# Mutating a minibinder against a DUF302 domain-containing protein

An arginine on one helix of the target, a bacterial DUF302 domain-containing protein, meets both the first helix and the fourth strand of a 63-residue minibinder. Binder leucines rest against it, and a binder glutamate pairs with its charge. The fourth strand also lies along a target strand, joined to it by backbone hydrogen bonds.

Target sequence: MKRFLLISVLCGVSLPLWAMGEGMTRVQSAFSVTETLDRLEGVLQRNGLTVFARIDHRAGAERVDLSIPDTQVLVFGNPRVGTRLMQCAPSVAIDLPLKALSWQDPAGQVWLAYNTSAYLKQRHRIKGCDSILSNMTQGLRTWATKAVTP

Starting binder: DDWIAALLSDLFGGDASLRVYRSDDRYLYAEATIRTRNGTARYAVRVDLRNREFVYIRRLPDA

The two are predicted to dock like this:
């Protein structure tokens, strides 16, 4: 148990339970990091969501002469849904727009992850938006699965 | 639980069956076998039973 932290030392994000990242779902991708997010972007746009930005952390690391595996974030959302969530709990705004993370792990496997609606609900003590949160859960599952499978 | 298999069947477009190998009040750990028109795929899944969310879905090598 104690030696557990030593395996996870490299970036502070790694927990042996990985799942102590409760509040995120991660799905293994059949594609590269870039292609995973390209596919997700297409799925999101076809479903009427807006893609606001893509953040390339490896490119950022290279600008300061450091190196990490491919690691990218896609920033996306629906302003109508986001506004309704902020009406339920203004603090949710710190976690909006939604984000999807794709990265390559040390074993070479590619992942796609997102914050769950349950995480947002619990963190912000959201009350009265259960149907919105349920629709977000269903959408995120579907979009992520389409992005990561051929 | 039947809802997990049904959800995986819908997400992957197939017929999912589960072999649960660990479970407690909060989490379920299972191997999912999903039969599609293109063949069978196997996944390791961890499910948060309280929140009804997947923690992870990881592709397993074919048997």

All structures and binding outcomes here are computed predictions, not laboratory measurements. Each mutant is made from, and compared with, the baseline, meaning the best design so far.

## I57V

Binder Ile57, in the fourth strand, forms backbone hydrogen bonds with target Arg26 and Gln28 and rests against Val27. Against the baseline, I57V likely loses on binding by a wide margin, so Ile57 stays. The mutant has no reliable bound structure to inspect. Valine is only one carbon smaller, which suggests that a close fit at Val27 matters.

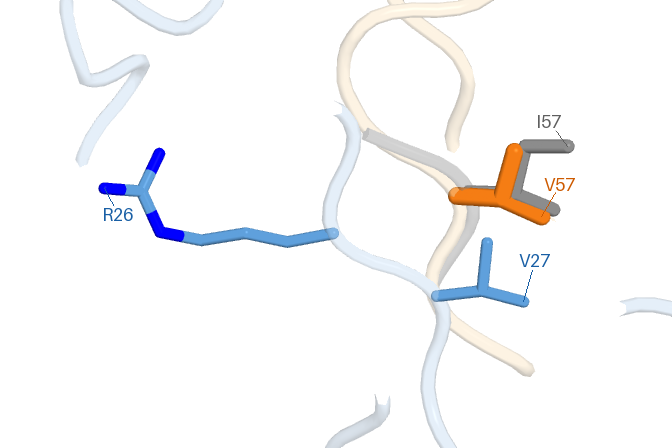
I57V near target Arg26 and Val27, with the old side chain gray, the new one orange and target residues blue. Only one of the repeated predictions is pictured each time, with dashes for its possible hydrogen bonds; the text goes by what most predictions agree on, which may be fewer bonds.

## R58S

Next along the binder strand, Arg58 lies against target Trp111. With R58S in place, predicted binding stays about level, and the baseline keeps arginine. Serine still touches Trp111 and adds a hydrogen bond to target Gln28, perhaps making up for its smaller surface.

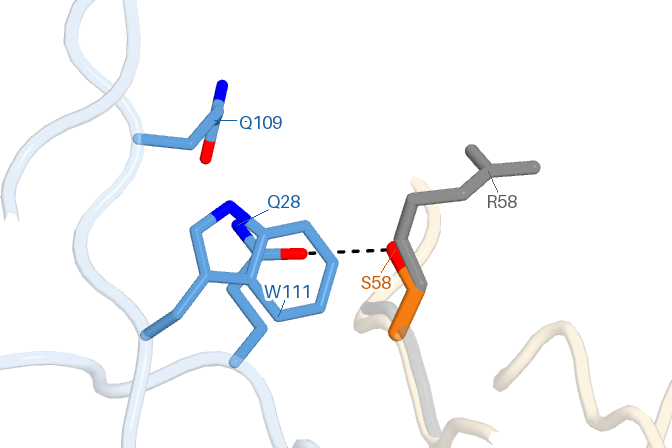
R58S with target Gln28, Gln109 and Trp111.

## F54H

Binder Phe54, also in the fourth strand, hydrogen-bonds through its backbone to target Thr25. Introduced into this binder, F54H is a large predicted setback and is dropped. No dependable complex emerges. Histidine could make the same backbone bond, so that contact does not explain the loss; the larger, nonpolar ring may help hold the strand in place.

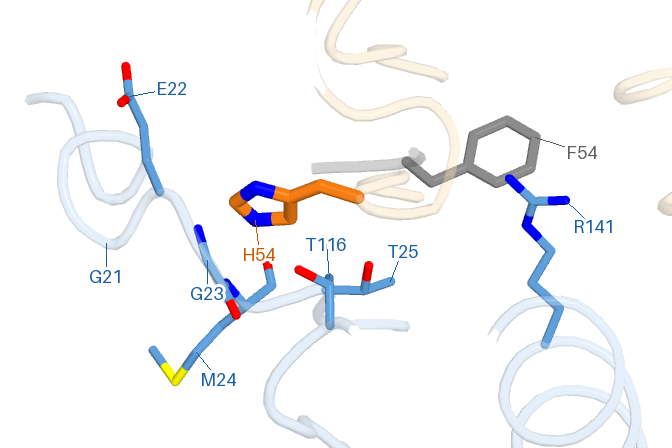
F54H laid onto the earlier design's pose, near target Met24, Thr25, Thr116 and Arg141.

## F12Y

In the binder's first helix, Phe12 contacts target Thr145 and Thr149. Against the baseline, F12Y likely wins on binding, and it is carried forward. Tyr12 retains only the Thr145 contact, and binder Glu53 loses its hydrogen bond to target Thr137, so the contacts do not explain the gain. A ring with a hydroxyl may better suit this partly polar surface.

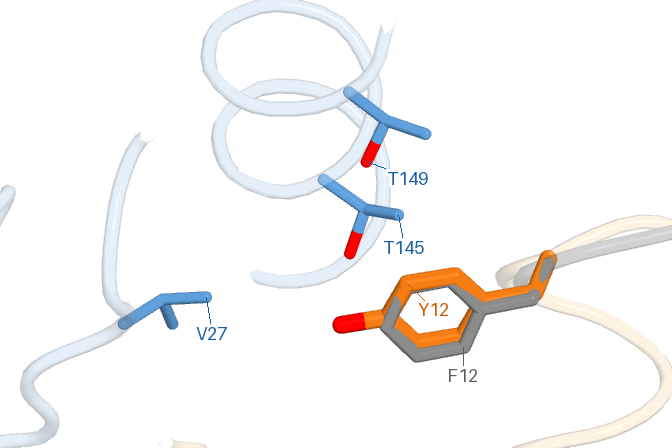
F12Y with target Val27, Thr145 and Thr149.

## Y12R

The binder's new Tyr12 rests on target Thr145. With Y12R in place, predicted binding falls sharply, and tyrosine stays. The mutant cannot be placed on the target with confidence. A flexible, charged chain is probably a poor substitute for an aromatic face here.

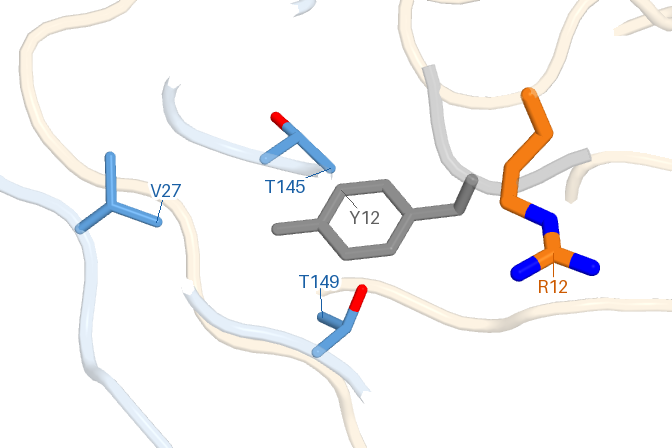
Y12R with target Val27, Thr145 and Thr149.

## E53Y

Binder Glu53, in the fourth strand, touches target Thr116 and forms a salt bridge with Arg141, the helical arginine. E53Y is a major setback for predicted binding and is discarded. Its bound arrangement is uncertain, but tyrosine is bulky and neutral, so crowding or loss of the charge pair could be responsible.

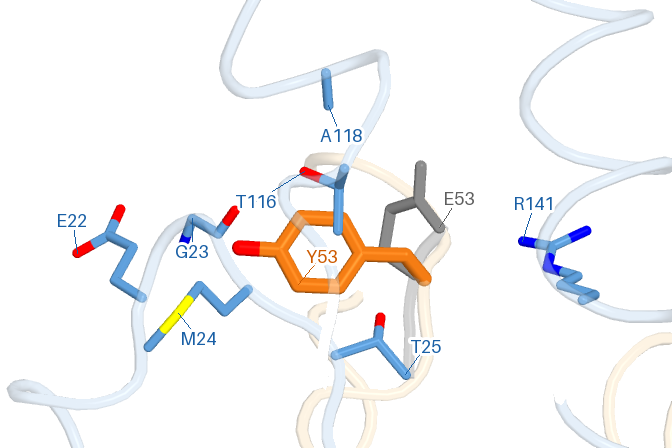
E53Y laid onto the earlier design's pose, near target Thr25, Thr116, Ala118 and Arg141.

## N51A

Asn51, in a binder loop, touches target Ala118 and hydrogen-bonds to Gln122. Against the baseline, N51A likely ties on binding and is not adopted. Alanine loses the hydrogen bond and only grazes Ala118. That bond may contribute little, as is common where water can take a partner's place.

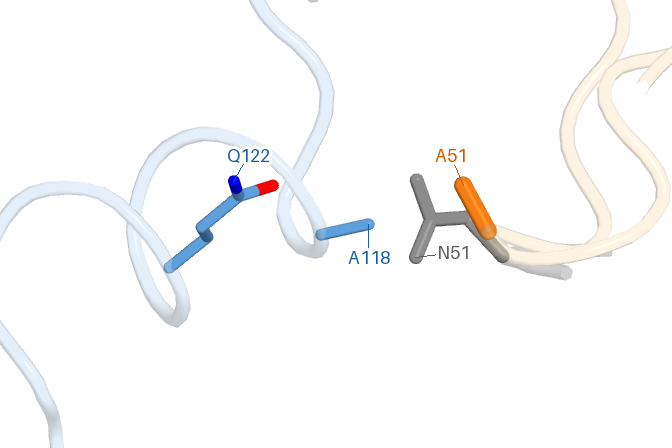
N51A with target Ala118 and Gln122.

## E53V

This mutation puts a small, branched side chain where binder Glu53 meets target Thr116 and Arg141. With E53V in place, computed binding falls steeply, so glutamate remains. The mutant yields no trustworthy complex. Since large and small neutral replacements both fare badly, the missing negative charge is a likelier cause than size.

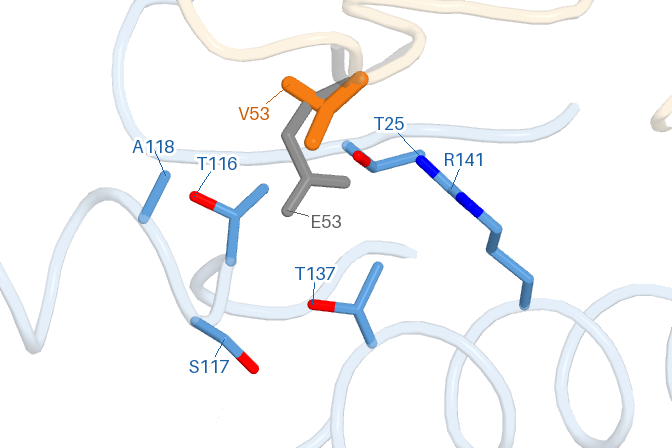
E53V laid onto the earlier design's pose, near target Thr116, Thr137 and Arg141.

## R52E

Binder Arg52 begins the fourth strand, and its backbone hydrogen-bonds to target Arg141. Introduced into this binder, R52E is a neutral change for predicted binding and is left behind. Glutamate preserves the same bond. The charge reversal is probably tolerated because the contact runs through the main chain.

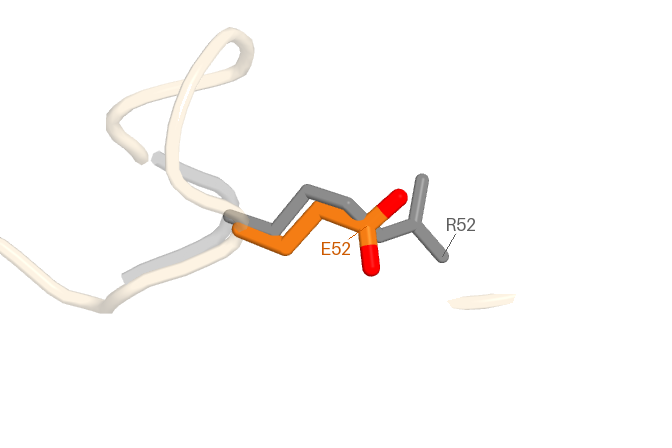
R52E, with no target residue close enough to be drawn.

## Y56E

Midway along the binder's fourth strand, Tyr56 leans on target Arg26. Against the baseline, Y56E likely wins on binding, and the baseline becomes F12Y/Y56E. Glu56 still lies against Arg26, now forms a salt bridge with it, and also reaches target Trp111. The gain plausibly comes from adding a complementary charge while preserving the packing.

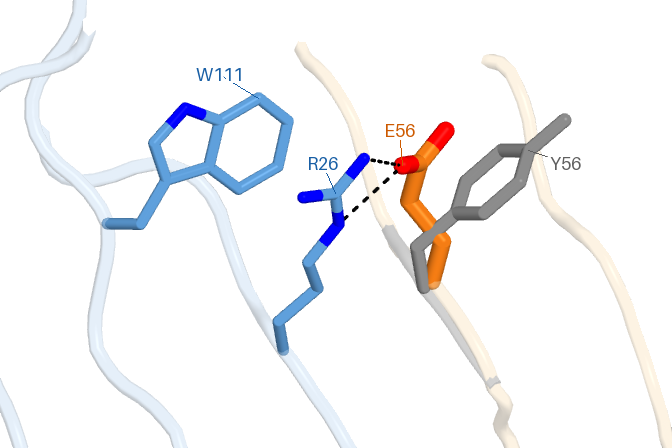
Y56E with target Arg26 and Trp111.

## L11I

Leu11, in the binder's first helix, presses against target Arg141. With L11I in place, predicted binding falls, and leucine is retained. Isoleucine merely brushes target Arg141, Thr142 and Thr145. It has the same atoms as leucine but branches closer to the backbone, which seems to loosen the fit against the arginine.

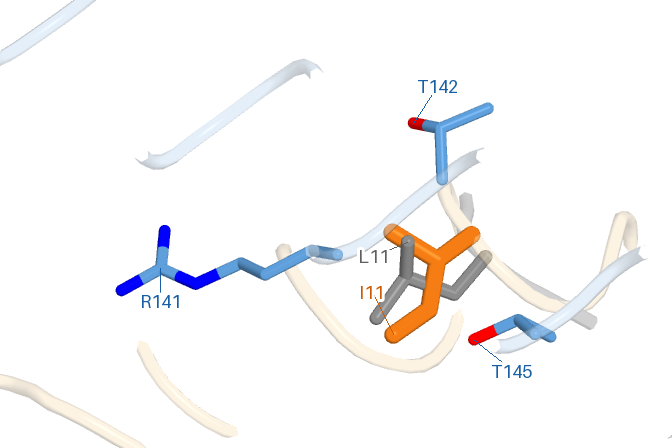
L11I with target Arg141, Thr142 and Thr145.

## E56F

Binder Glu56 touches target Trp111 and Arg26, pairing with the arginine's charge. E56F is a setback for modelled binding and is not kept. Phenylalanine rests on Arg26 but loses the salt bridge and the Trp111 contact, while binder Asn51 loses its bond to target Gln122. Both aromatic residues trail glutamate here, which supports a role for charge.

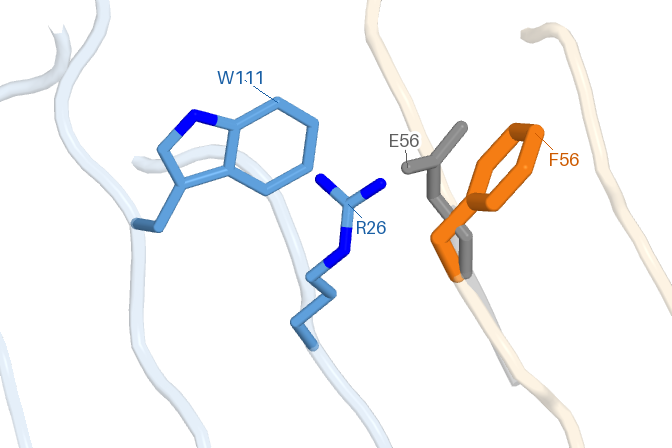
E56F with target Arg26 and Trp111.

## R58E

This mutation reverses the charge of binder Arg58, which lies on target Trp111. Against the baseline, R58E likely loses on binding, so arginine stays. Glutamate also touches Trp111, leaving the loss unexplained by contacts alone. A negative charge may sit poorly beside the electron-rich ring or near binder Glu56.

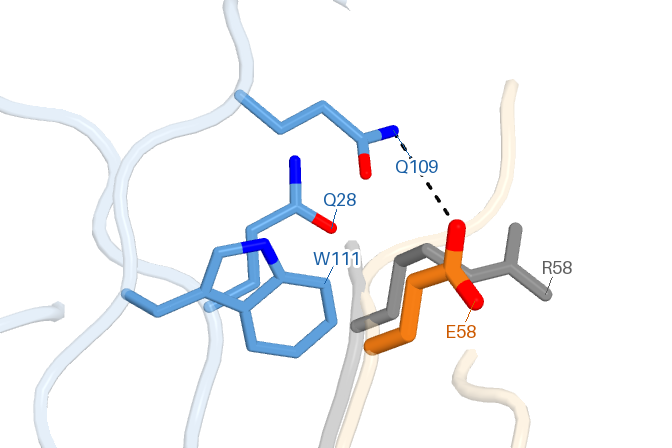
R58E with target Gln28, Gln109 and Trp111.

## R58F

Here an aromatic ring replaces binder Arg58 beside target Trp111. With R58F in place, expected binding falls, and the baseline is unchanged. Phe58 contacts target Trp18, Gln28 and Trp111, but binder Glu56 loses touch with Trp111. The rigid ring may disturb its surroundings in a way that flexible arginine and small serine do not.

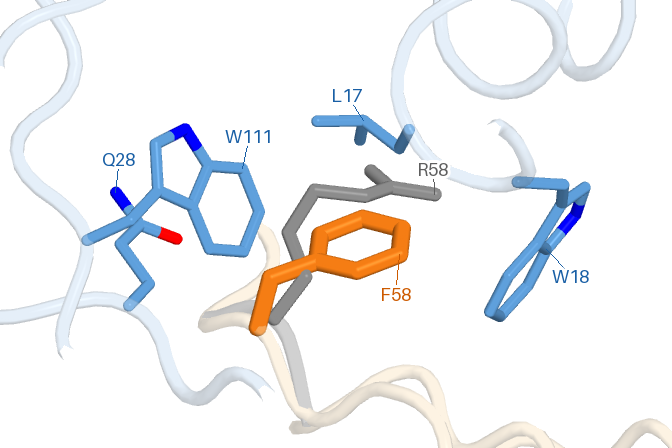
R58F with the old binder laid onto the new pose, near target Leu17, Trp18, Gln28 and Trp111.

## Y12V

Valine replaces binder Tyr12, the helix residue resting on target Thr145. Introduced into this binder, Y12V is a severe predicted setback and is dropped. Val12 makes no lasting target contact, and binder Leu7, Leu11 and Arg52 all lose their hold on target Arg141.

Instead, binder Asp10 forms a salt bridge with Arg141, Phe54 settles against that arginine, and Glu53 hydrogen-bonds to target Thr116. This rearrangement suggests that an aromatic ring at position 12 helps seat the whole helix.

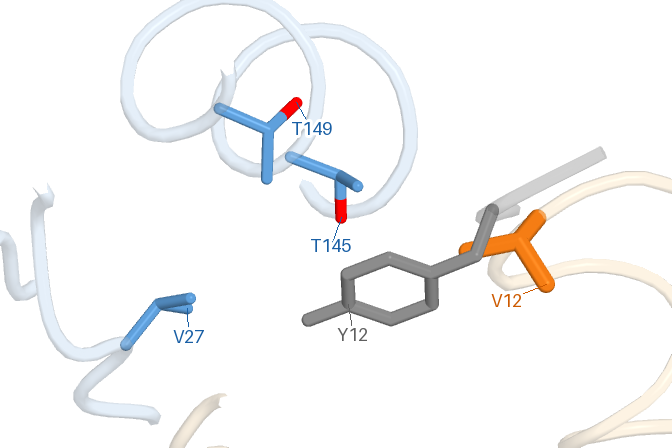
Y12V with target Val27, Thr145 and Thr149.

## N51A on F12Y/Y56E

In the current baseline, binder Asn51 still touches target Ala118 and hydrogen-bonds to Gln122. Against this baseline, N51A likely ties on binding once more, and asparagine stays. Alanine again just skims Ala118, reinforcing the inference that the Gln122 bond is dispensable.

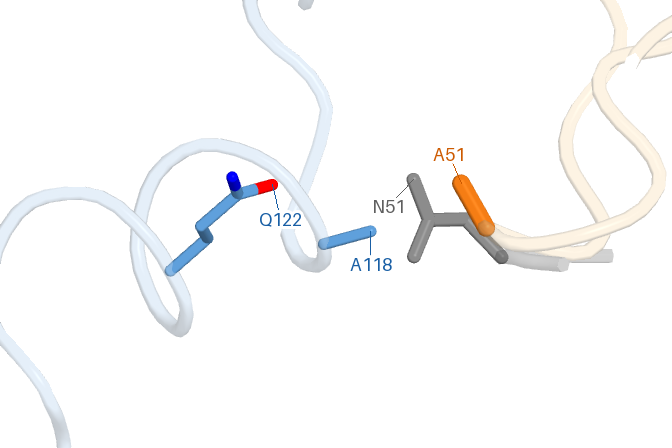
N51A with target Ala118 and Gln122.

## The final design: F12Y/Y56E

The best design carries F12Y/Y56E. It is predicted to bind far better than the starting binder, and its interface is modelled with confidence.

Final binder: DDWIAALLSDLYGGDASLRVYRSDDRYLYAEATIRTRNGTARYAVRVDLRNREFVEIRRLPDA

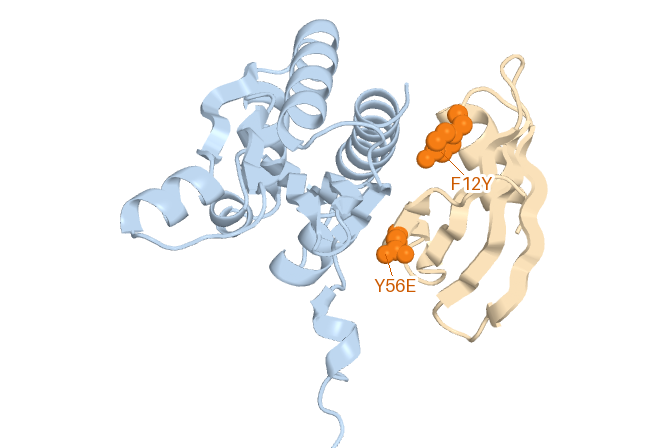
The whole final complex, with the target pale blue, the binder pale orange and the F12Y/Y56E side chains as orange spheres.

## What this target wants from a binder

The predictions favor a binder strand whose backbone bonds along target Thr25 to Gln28, with acidic side chains placed to meet the target's arginines: Glu53 for Arg141 and Glu56 for Arg26. On that strand they also favor phenylalanine at 54 and isoleucine at 57, the latter against target Val27. On the binder helix, they prefer leucine at 11 against target Arg141 and an aromatic ring at 12 against Thr145, with tyrosine the best of those tried.

Binder position 51 tolerates alanine, 52 tolerates glutamate and 58 tolerates serine, all without predicted gain. The changes to avoid are removing the charge at 53 or 56, giving up the ring at 12, and placing glutamate or phenylalanine at 58. Even the conservative-looking I57V, F54H and L11I weaken predicted binding, so the nonpolar positions appear to need a close match in shape and chemistry.